# Designing a nanobody against a Leptolyngbyaceae carrier domain-containing protein

The target is a carrier domain-containing protein from Leptolyngbyaceae: MWRELNNVVLNVRTYADLSPDLSVRRRIHQDWRLRPARNSEDWYRSFWQPLAISQDLSAFIYQQMESYSGLPFAKVTPRDRLTEDLQLPLVCWFDWECNLCDDFRDRFGIEISDRLDVGMLHTVRDLVIFLNQQLLSVNC

The starting nanobody, numbered sequentially along its chain: QVQLQESGGGLVQAGGSLRLSCAVSGITVSTSNNYWYRQAPGKQRELVAIITSRGTTLYADSAKGRFTISRDNTKNTVYLQMDNLKPEDTAVYYCNAKIRLKEYWGQGTQVTVSS

Predicted structure:
Amino acid sequence: MWRELNNVVLNVRTYADLSPDLSVRRRIHQDWRLRPARNSEDWYRSFWQPLAISQDLSAFIYQQMESYSGLPFAKVTPRDRLTEDLQLPLVCWFDWECNLCDDFRDRFGIEISDRLDVGMLHTVRDLVIFLNQQLLSVNC
Amino acid sequence: QVQLQESGGGLVQAGGSLRLSCAVSGITVSTSNNYWYRQAPGKQRELVAIITSRGTTLYADSAKGRFTISRDNTKNTVYLQMDNLKPEDTAVYYCNAKIRLKEYWGQGTQVTVSS
């Protein structure tokens, strides 16, 4: 019931009206132009391998978060703040959190839609750790 | 049942101020992510401001420096203080609350800024 009612309201909203803010995306690209870039393997080795996070999860986040946000994830670091630095509420497609849950389930077989709340997370590292915990806790 | 009710809209001259309120029932605003959106006639609905469940705020460029989102947990109410209003701020303003992936919308309040 809630999903269908929310979907009706979202469908009225989503007809072209909830597109990402392309001017914010462009500003972030410009602001980050001098940041070092890492391909997916280097991103894993630099930031996540020391925390015993799998390469599969690292690659998933790298690819999917770039897809949702339009930001160059090659230039994102663990300390970047999801709201203040990445500005996810402005740069992402409106339904990106639902897509993250669907894509996570498709890749890892784990449903997280009842637990994901990006607003409770501060940094990219917090998001990665949250998703890793879902992989570990469901196996309990 | 979750309900969001906006109020405080109206007609104001350019340079003026309005404070929008979003009274929330059925959920607690202190643990939700709260948004203000607006939609001008013939234009896409756009995000104006967010206050996350952690209390972090973010503003669209059109609102920065002029608008302030806040919430009062004792009244379970979200506010949008709008200062130095311009004719291009004329729109219907919607509040939205999101807890996990469940979203709830108000019905909107009209703001009209005359030049």
């Amino acid at each position: 019931m809630w999903r269908e009612l929310n979907n009706v309201v979202l469908n009225v909203r989503t007809y072209a009206d909830l597109s990402p803010d392309l001017s914010v995306r462009r500003r972030i690209h410009q602001d980050w132009r001098l940041r070092p870039a890492r391909n997916s393997e280097d991103w894993y080795r630099s930031f996540w391998q020391p925390l015993a996070i799998s390469q599969d999860l690292s690659a998933f986040i790298y690819q999917q978060m770039e897809s949702y946000s339009g930001l160059p994830f090659a230039k994102v670091t663990p300390r970047d703040r999801l709201t203040e630095d990445l500005q996810l509420p402005l740069v992402c497609w409106f339904d990106w959190e639902c897509n993250l849950c669907d894509d996570f389930r498709d890749r890892f077989g784990i449903e997280i839609s009842d637990r994901l709340d990006v607003g409770m997370l501060h940094t990219v590292r917090d998001l990665v750790i949250f998703l890793n915990q879902q992989l570990l806790s469901v196996n309990c | 049942q979750v309900q969001l009710q906006e109020s405080g809209g109206g007609l104001v001259q350019a340079g003026g101020s309005l404070r929008l309120s979003c009274a929330v029932s059925g959920i607690t605003v202190s643990t939700s992510n709260n948004y203000w959106y607006r939609q001008a006639p013939g234009k896409q609905r756009e995000l104006v401001a967010i206050i996350t469940s952690r209390g972090t705020t973010l503003y669209a460029d059109s609102a920065k420096g002029r608008f302030t989102i806040s919430r009062d947990n004792t009244k379970n109410t979200v506010y949008l203080q709008m200062d130095n209003l311009k004719p291009e701020d004329t729109a219907v303003y919607y509040c939205n609350a999101k807890i996990r992936l469940k979203e709830y919308w108000g019905q909107g309040t009209q703001v009209t800024v005359s030049s």

Every structure and binding outcome here comes from computation, not measurement.

## 1. R54G

Problem: What happens when R54G removes a long, charged side chain from CDR2?

Solution: The result is a predicted gain. R54 lay against target M120, L121 and H122 and hydrogen-bonded to the backbones of G119 and L121. Glycine keeps only a backbone bond to G119, but binder T52 now bonds to G119 too, and S53 to target D117. Glycine's flexibility may help the loop settle. This design becomes the template.

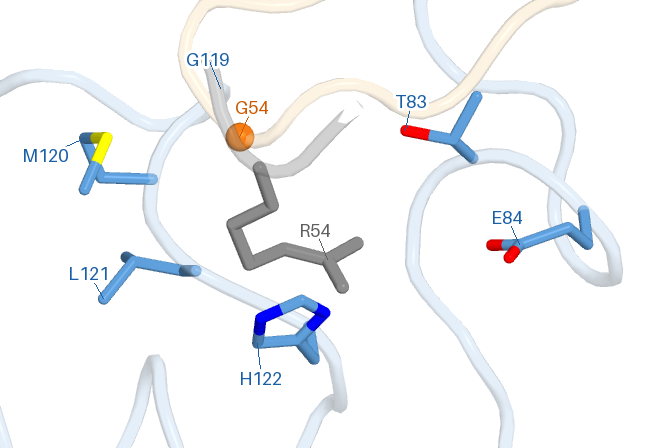
R54G near target G119 to H122, with the old side chain gray, the new one orange and target residues blue. In every panel, a dashed line is a polar contact in that particular model; the discussion ignores those that don't recur across predictions.

## 2. S53N

Problem: How does S53N, a larger polar residue in CDR2, fare?

Solution: It brings a large predicted loss. Asparagine retains serine's hydrogen bond to target D117 but not the one to M120's backbone, and binder T52 lets go of target G119. The space may be too tight. The template stays.

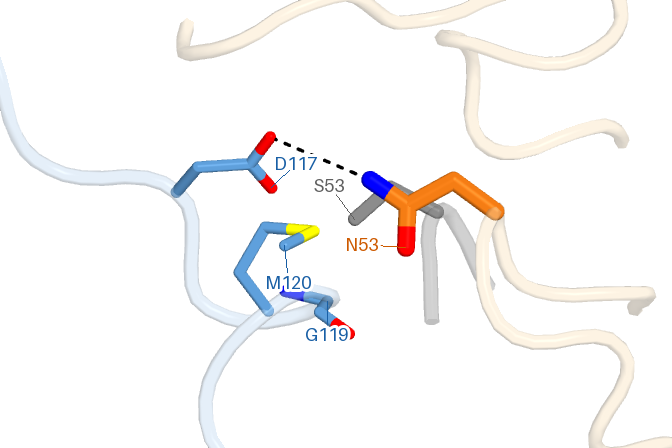
S53N with target D117, G119 and M120.

## 3. T56I and L101M

Problem: What about T56I in CDR2 with L101M in CDR3?

Solution: Predicted binding falls sharply, so neither is kept. I56 touches target T83 and E84 as threonine did, while M101 adds target L116 to leucine's contacts with E97, C98 and S113. These contacts explain little, and neither substitution can be singled out.

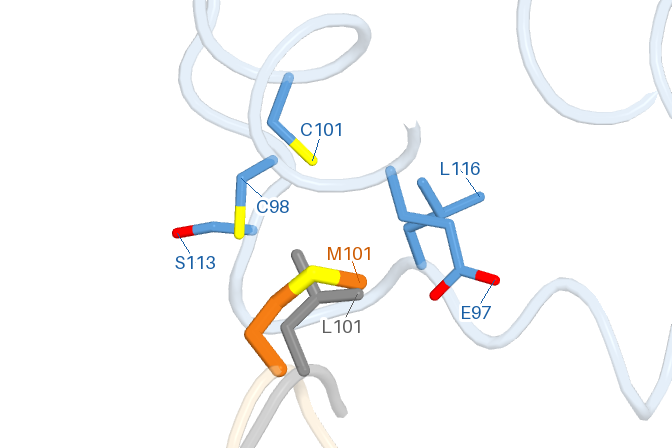
L101M among target E97, C98, C101, S113 and L116.

## 4. N33T and I50V

Problem: What follows from N33T in CDR1 and I50V in CDR2?

Solution: The pair earns a predicted gain and joins the template. T33 gives up asparagine's hydrogen bond to target D117, only grazing D117 and G119. V50, one carbon smaller than isoleucine, still rests on target P89. Smaller side chains may fit more comfortably, though either could be responsible.

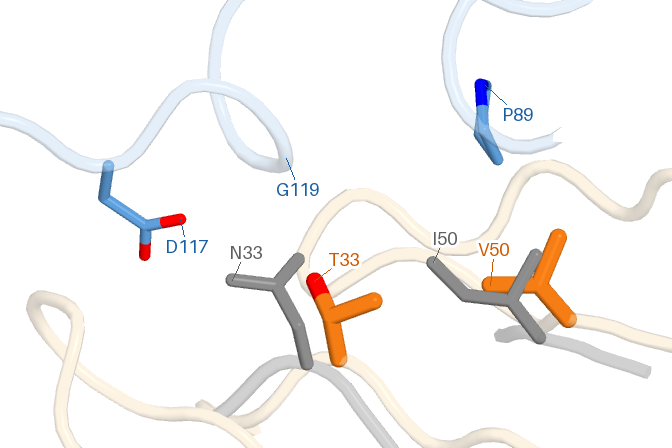
N33T and I50V with target P89, D117 and G119.

## 5. L58F and Y104I

Problem: How do L58F in CDR2 and Y104I in CDR3 change things?

Solution: The predicted loss is large, and the template stands. L58 nestled against target T83, Q87, P89 and L90, whereas Y104 had no consistent partner. A rigid ring might crowd leucine's site, but this design cannot be placed reliably on the target, so its contacts are unknown.

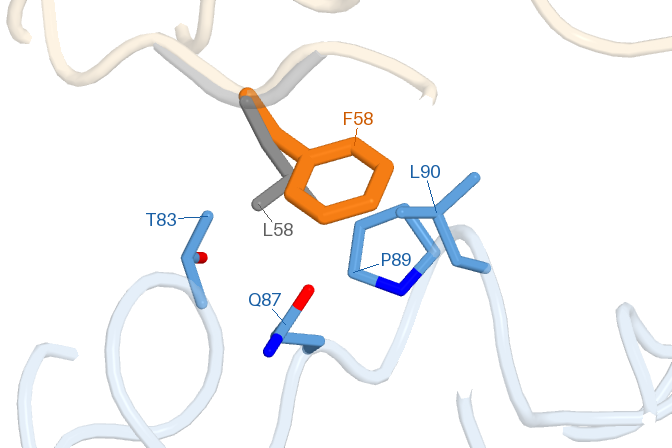
L58F laid onto the template's pose, beside target T83, Q87, P89 and L90.

## 6. S53N on the current template

Problem: How does S53N behave alongside T33 and V50?

Solution: Again there is a large predicted loss, and serine stays. N53 touches target G119 and M120 but makes neither of serine's hydrogen bonds. Binder G54 also loses its bond to G119, suggesting a displaced loop.

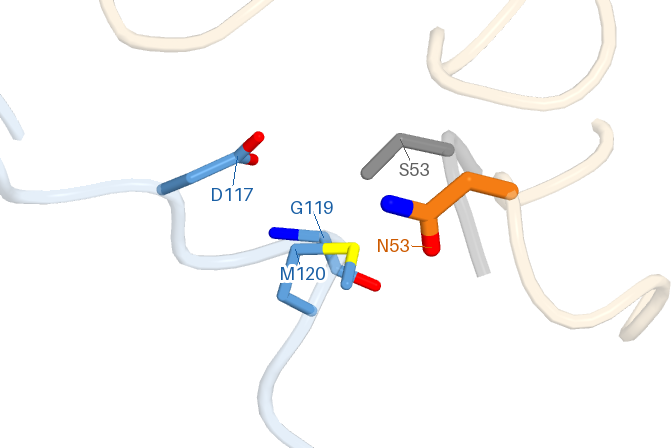
S53N beside target D117, G119 and M120.

## 7. L58F and E103Y

Problem: What if L58F is paired with E103Y in CDR3?

Solution: Both are dropped after a steep predicted loss. E103 only brushed target Y15 and F94, while tyrosine lies against F94 and hydrogen-bonds to its backbone. F58 keeps target T83, Q87 and L90 but misses P89. Two poor results with L58F cast suspicion on the ring, without isolating it.

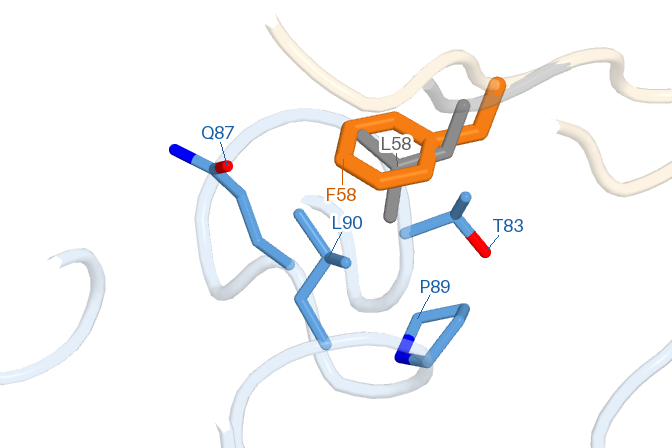
L58F with target T83, Q87, P89 and L90.

## 8. Y59T and Y104H

Problem: What do Y59T in CDR2 and Y104H in CDR3 do?

Solution: Predicted binding is essentially unchanged, as is the template. Old and new residues alike skim target L90 at position 59 and find no steady partner at 104. In the framework, Q44 gains target A16 while Y37 and R45 lose L18. Both substituted positions appear peripheral.

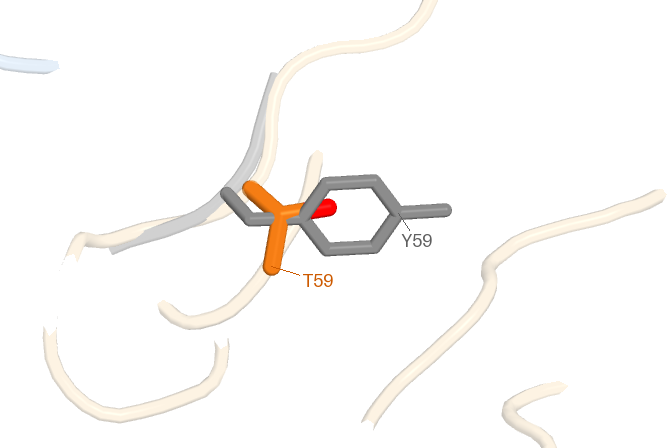
Y59T, with no target residue close enough to draw.

## 9. V50M and Y104L

Problem: What comes of V50M in CDR2 with Y104L in CDR3?

Solution: A large predicted loss rules the pair out. M50 still meets target P89, and L104 just reaches target L10. However, binder S53 and G54 lose their hydrogen bonds to D117, M120 and G119. The longer methionine may push CDR2 out of position, though it is not tested alone.

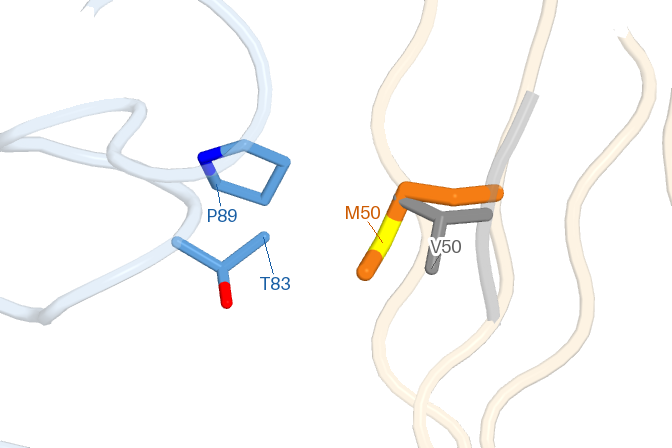
V50M near target T83 and P89.

## 10. T33W and S53N

Problem: How does the CDR1 substitution T33W combine with S53N?

Solution: This design shows a predicted loss and is set aside. Tryptophan leans on target G119, which threonine only grazed, but N53 lacks serine's hydrogen bonds. Binder T52's packing and G54's bond with G119 also go. Added bulk seems a poor replacement for them.

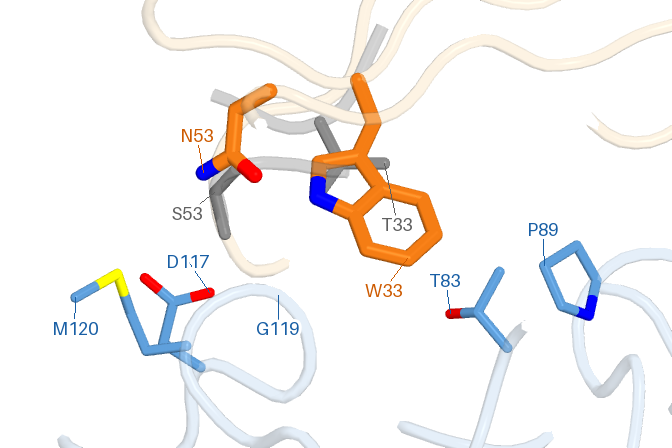
S53N and T33W with target T83, P89, D117, G119 and M120.

## 11. T56S and L58Q

Problem: What is the effect of T56S and L58Q, both in CDR2?

Solution: The template survives, as the predicted loss is severe. T56 and L58 covered target T83, E84, Q87, P89 and L90. Serine removes a methyl group and glutamine adds polarity, plausibly weakening that packing. No dependable pose emerges to check this.

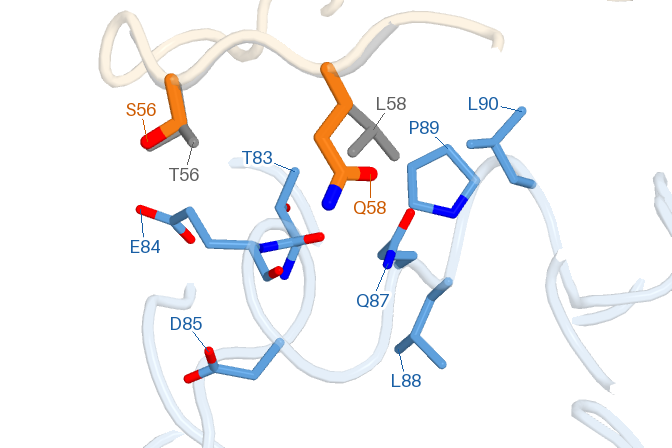
L58Q and T56S laid onto the template's pose, near target T83, E84, Q87, P89 and L90.

## 12. S53N and E103Y

Problem: What happens when S53N accompanies E103Y?

Solution: They produce a predicted loss and are not carried forward. Y103 again engages target F94, and this time N53 makes both of serine's hydrogen bonds. Yet binder T52's packing and G54's bond with target G119 disappear. Every S53N design loses some neighboring contact with G119, which may be asparagine's real cost.

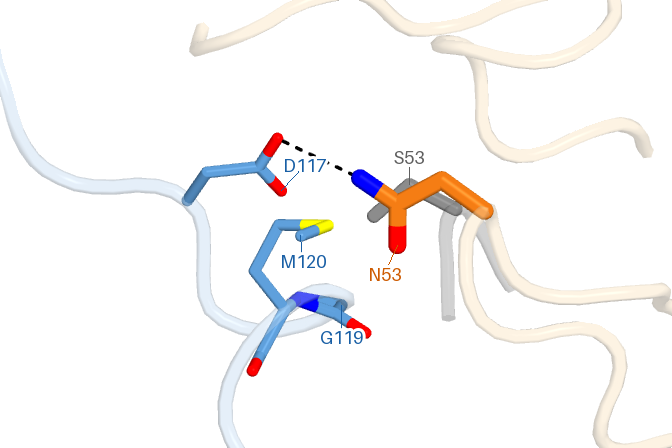
S53N against target D117, G119 and M120.

## 13. T56V and E103H

Problem: How do T56V in CDR2 and E103H in CDR3 perform?

Solution: A predicted gain makes this the new template. Valine, threonine's nonpolar look-alike, preserves the contacts with target T83 and E84. H103 settles against target F94, as does framework Y37. A ring probably suits that aromatic surface better than a charged glutamate, but the two substitutions cannot be credited separately.

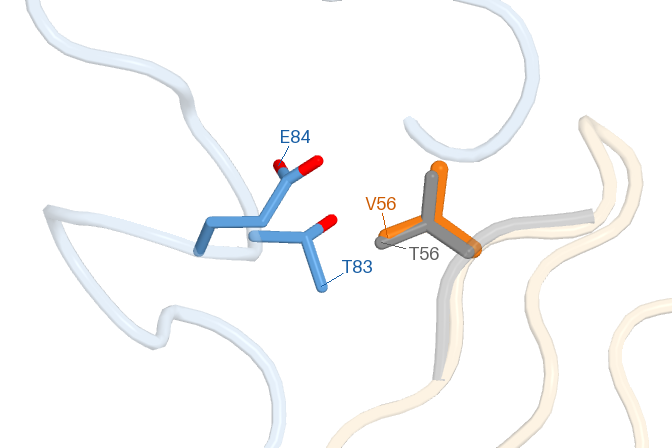
T56V beside target T83 and E84.

## 14. T33I and S53P

Problem: What about T33I in CDR1 with S53P in CDR2?

Solution: Predicted binding drops heavily, leaving the template in place. I33 contacts target G119 and P53 touches G119 and M120, but proline has neither a hydroxyl nor a backbone NH to donate hydrogen bonds. Serine's bonds vanish, along with binder G54's bond to G119.

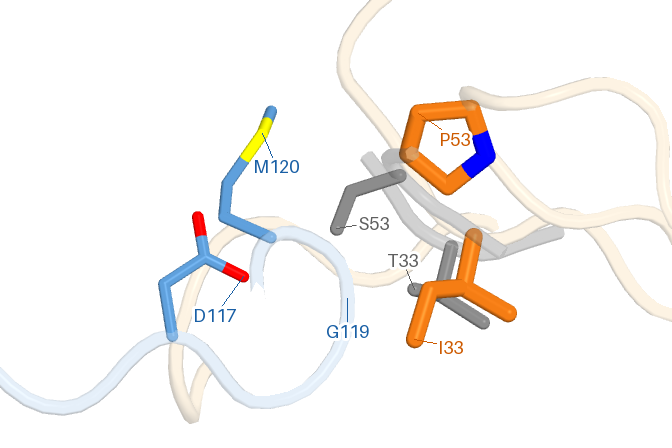
S53P and T33I with target D117, G119 and M120.

## 15. T33I and S53A

Problem: And if T33I comes with S53A instead?

Solution: This too is a large predicted loss, so neither is adopted. I33 only brushes target G119, A53 holds no steady contact, and binder G54 again loses its bond. Binder R100 gains contacts with target D114 and D117. Since alanine is small, serine's hydroxyl probably matters as well as its size, although T33I may contribute.

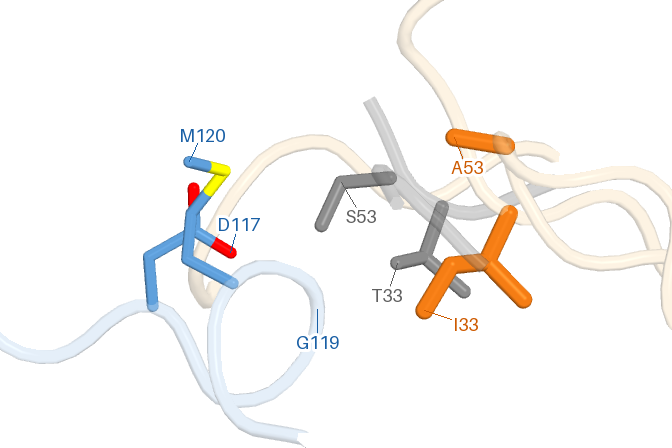
S53A and T33I near target D117, G119 and M120.

## What the target wants

Design 13 is the best overall. It carries N33T, I50V, R54G, T56V and E103H, with a confidently modelled interface and a large predicted gain over the start.

Final sequence: QVQLQESGGGLVQAGGSLRLSCAVSGITVSTSTNYWYRQAPGKQRELVAVITSGGVTLYADSAKGRFTISRDNTKNTVYLQMDNLKPEDTAVYYCNAKIRLKHYWGQGTQVTVSS

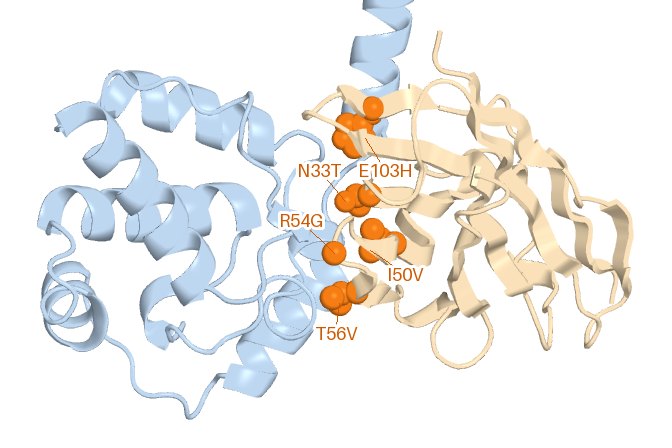
The final complex, target pale blue and binder pale orange, with side chains that differ from the start as orange spheres.

The predictions favor a compact CDR2, with binder T52, S53 and G54 hydrogen-bonding to target D117 and the backbones of G119 and M120. Position 53 wants serine's small hydroxyl side chain, and 54 does better as glycine than arginine. Nearby, modest hydrophobic residues, L47, V50, V56 and L58, cover target T83, E84, Q87, P89 and L90.

Target F94 appears to welcome rings, supplied by binder Y37, H103 and W105. Binder L101 rests on target E97, C98 and S113. The untested salt bridges from binder D61 to target R27 and binder K98 to target E97 persist.

The predictions argue against replacing S53 or loosening the loop's hold on target G119. More tentatively, because these substitutions came in pairs, they disfavor bulk at binder positions 33, 50 and 56, and an aromatic or polar residue at 58.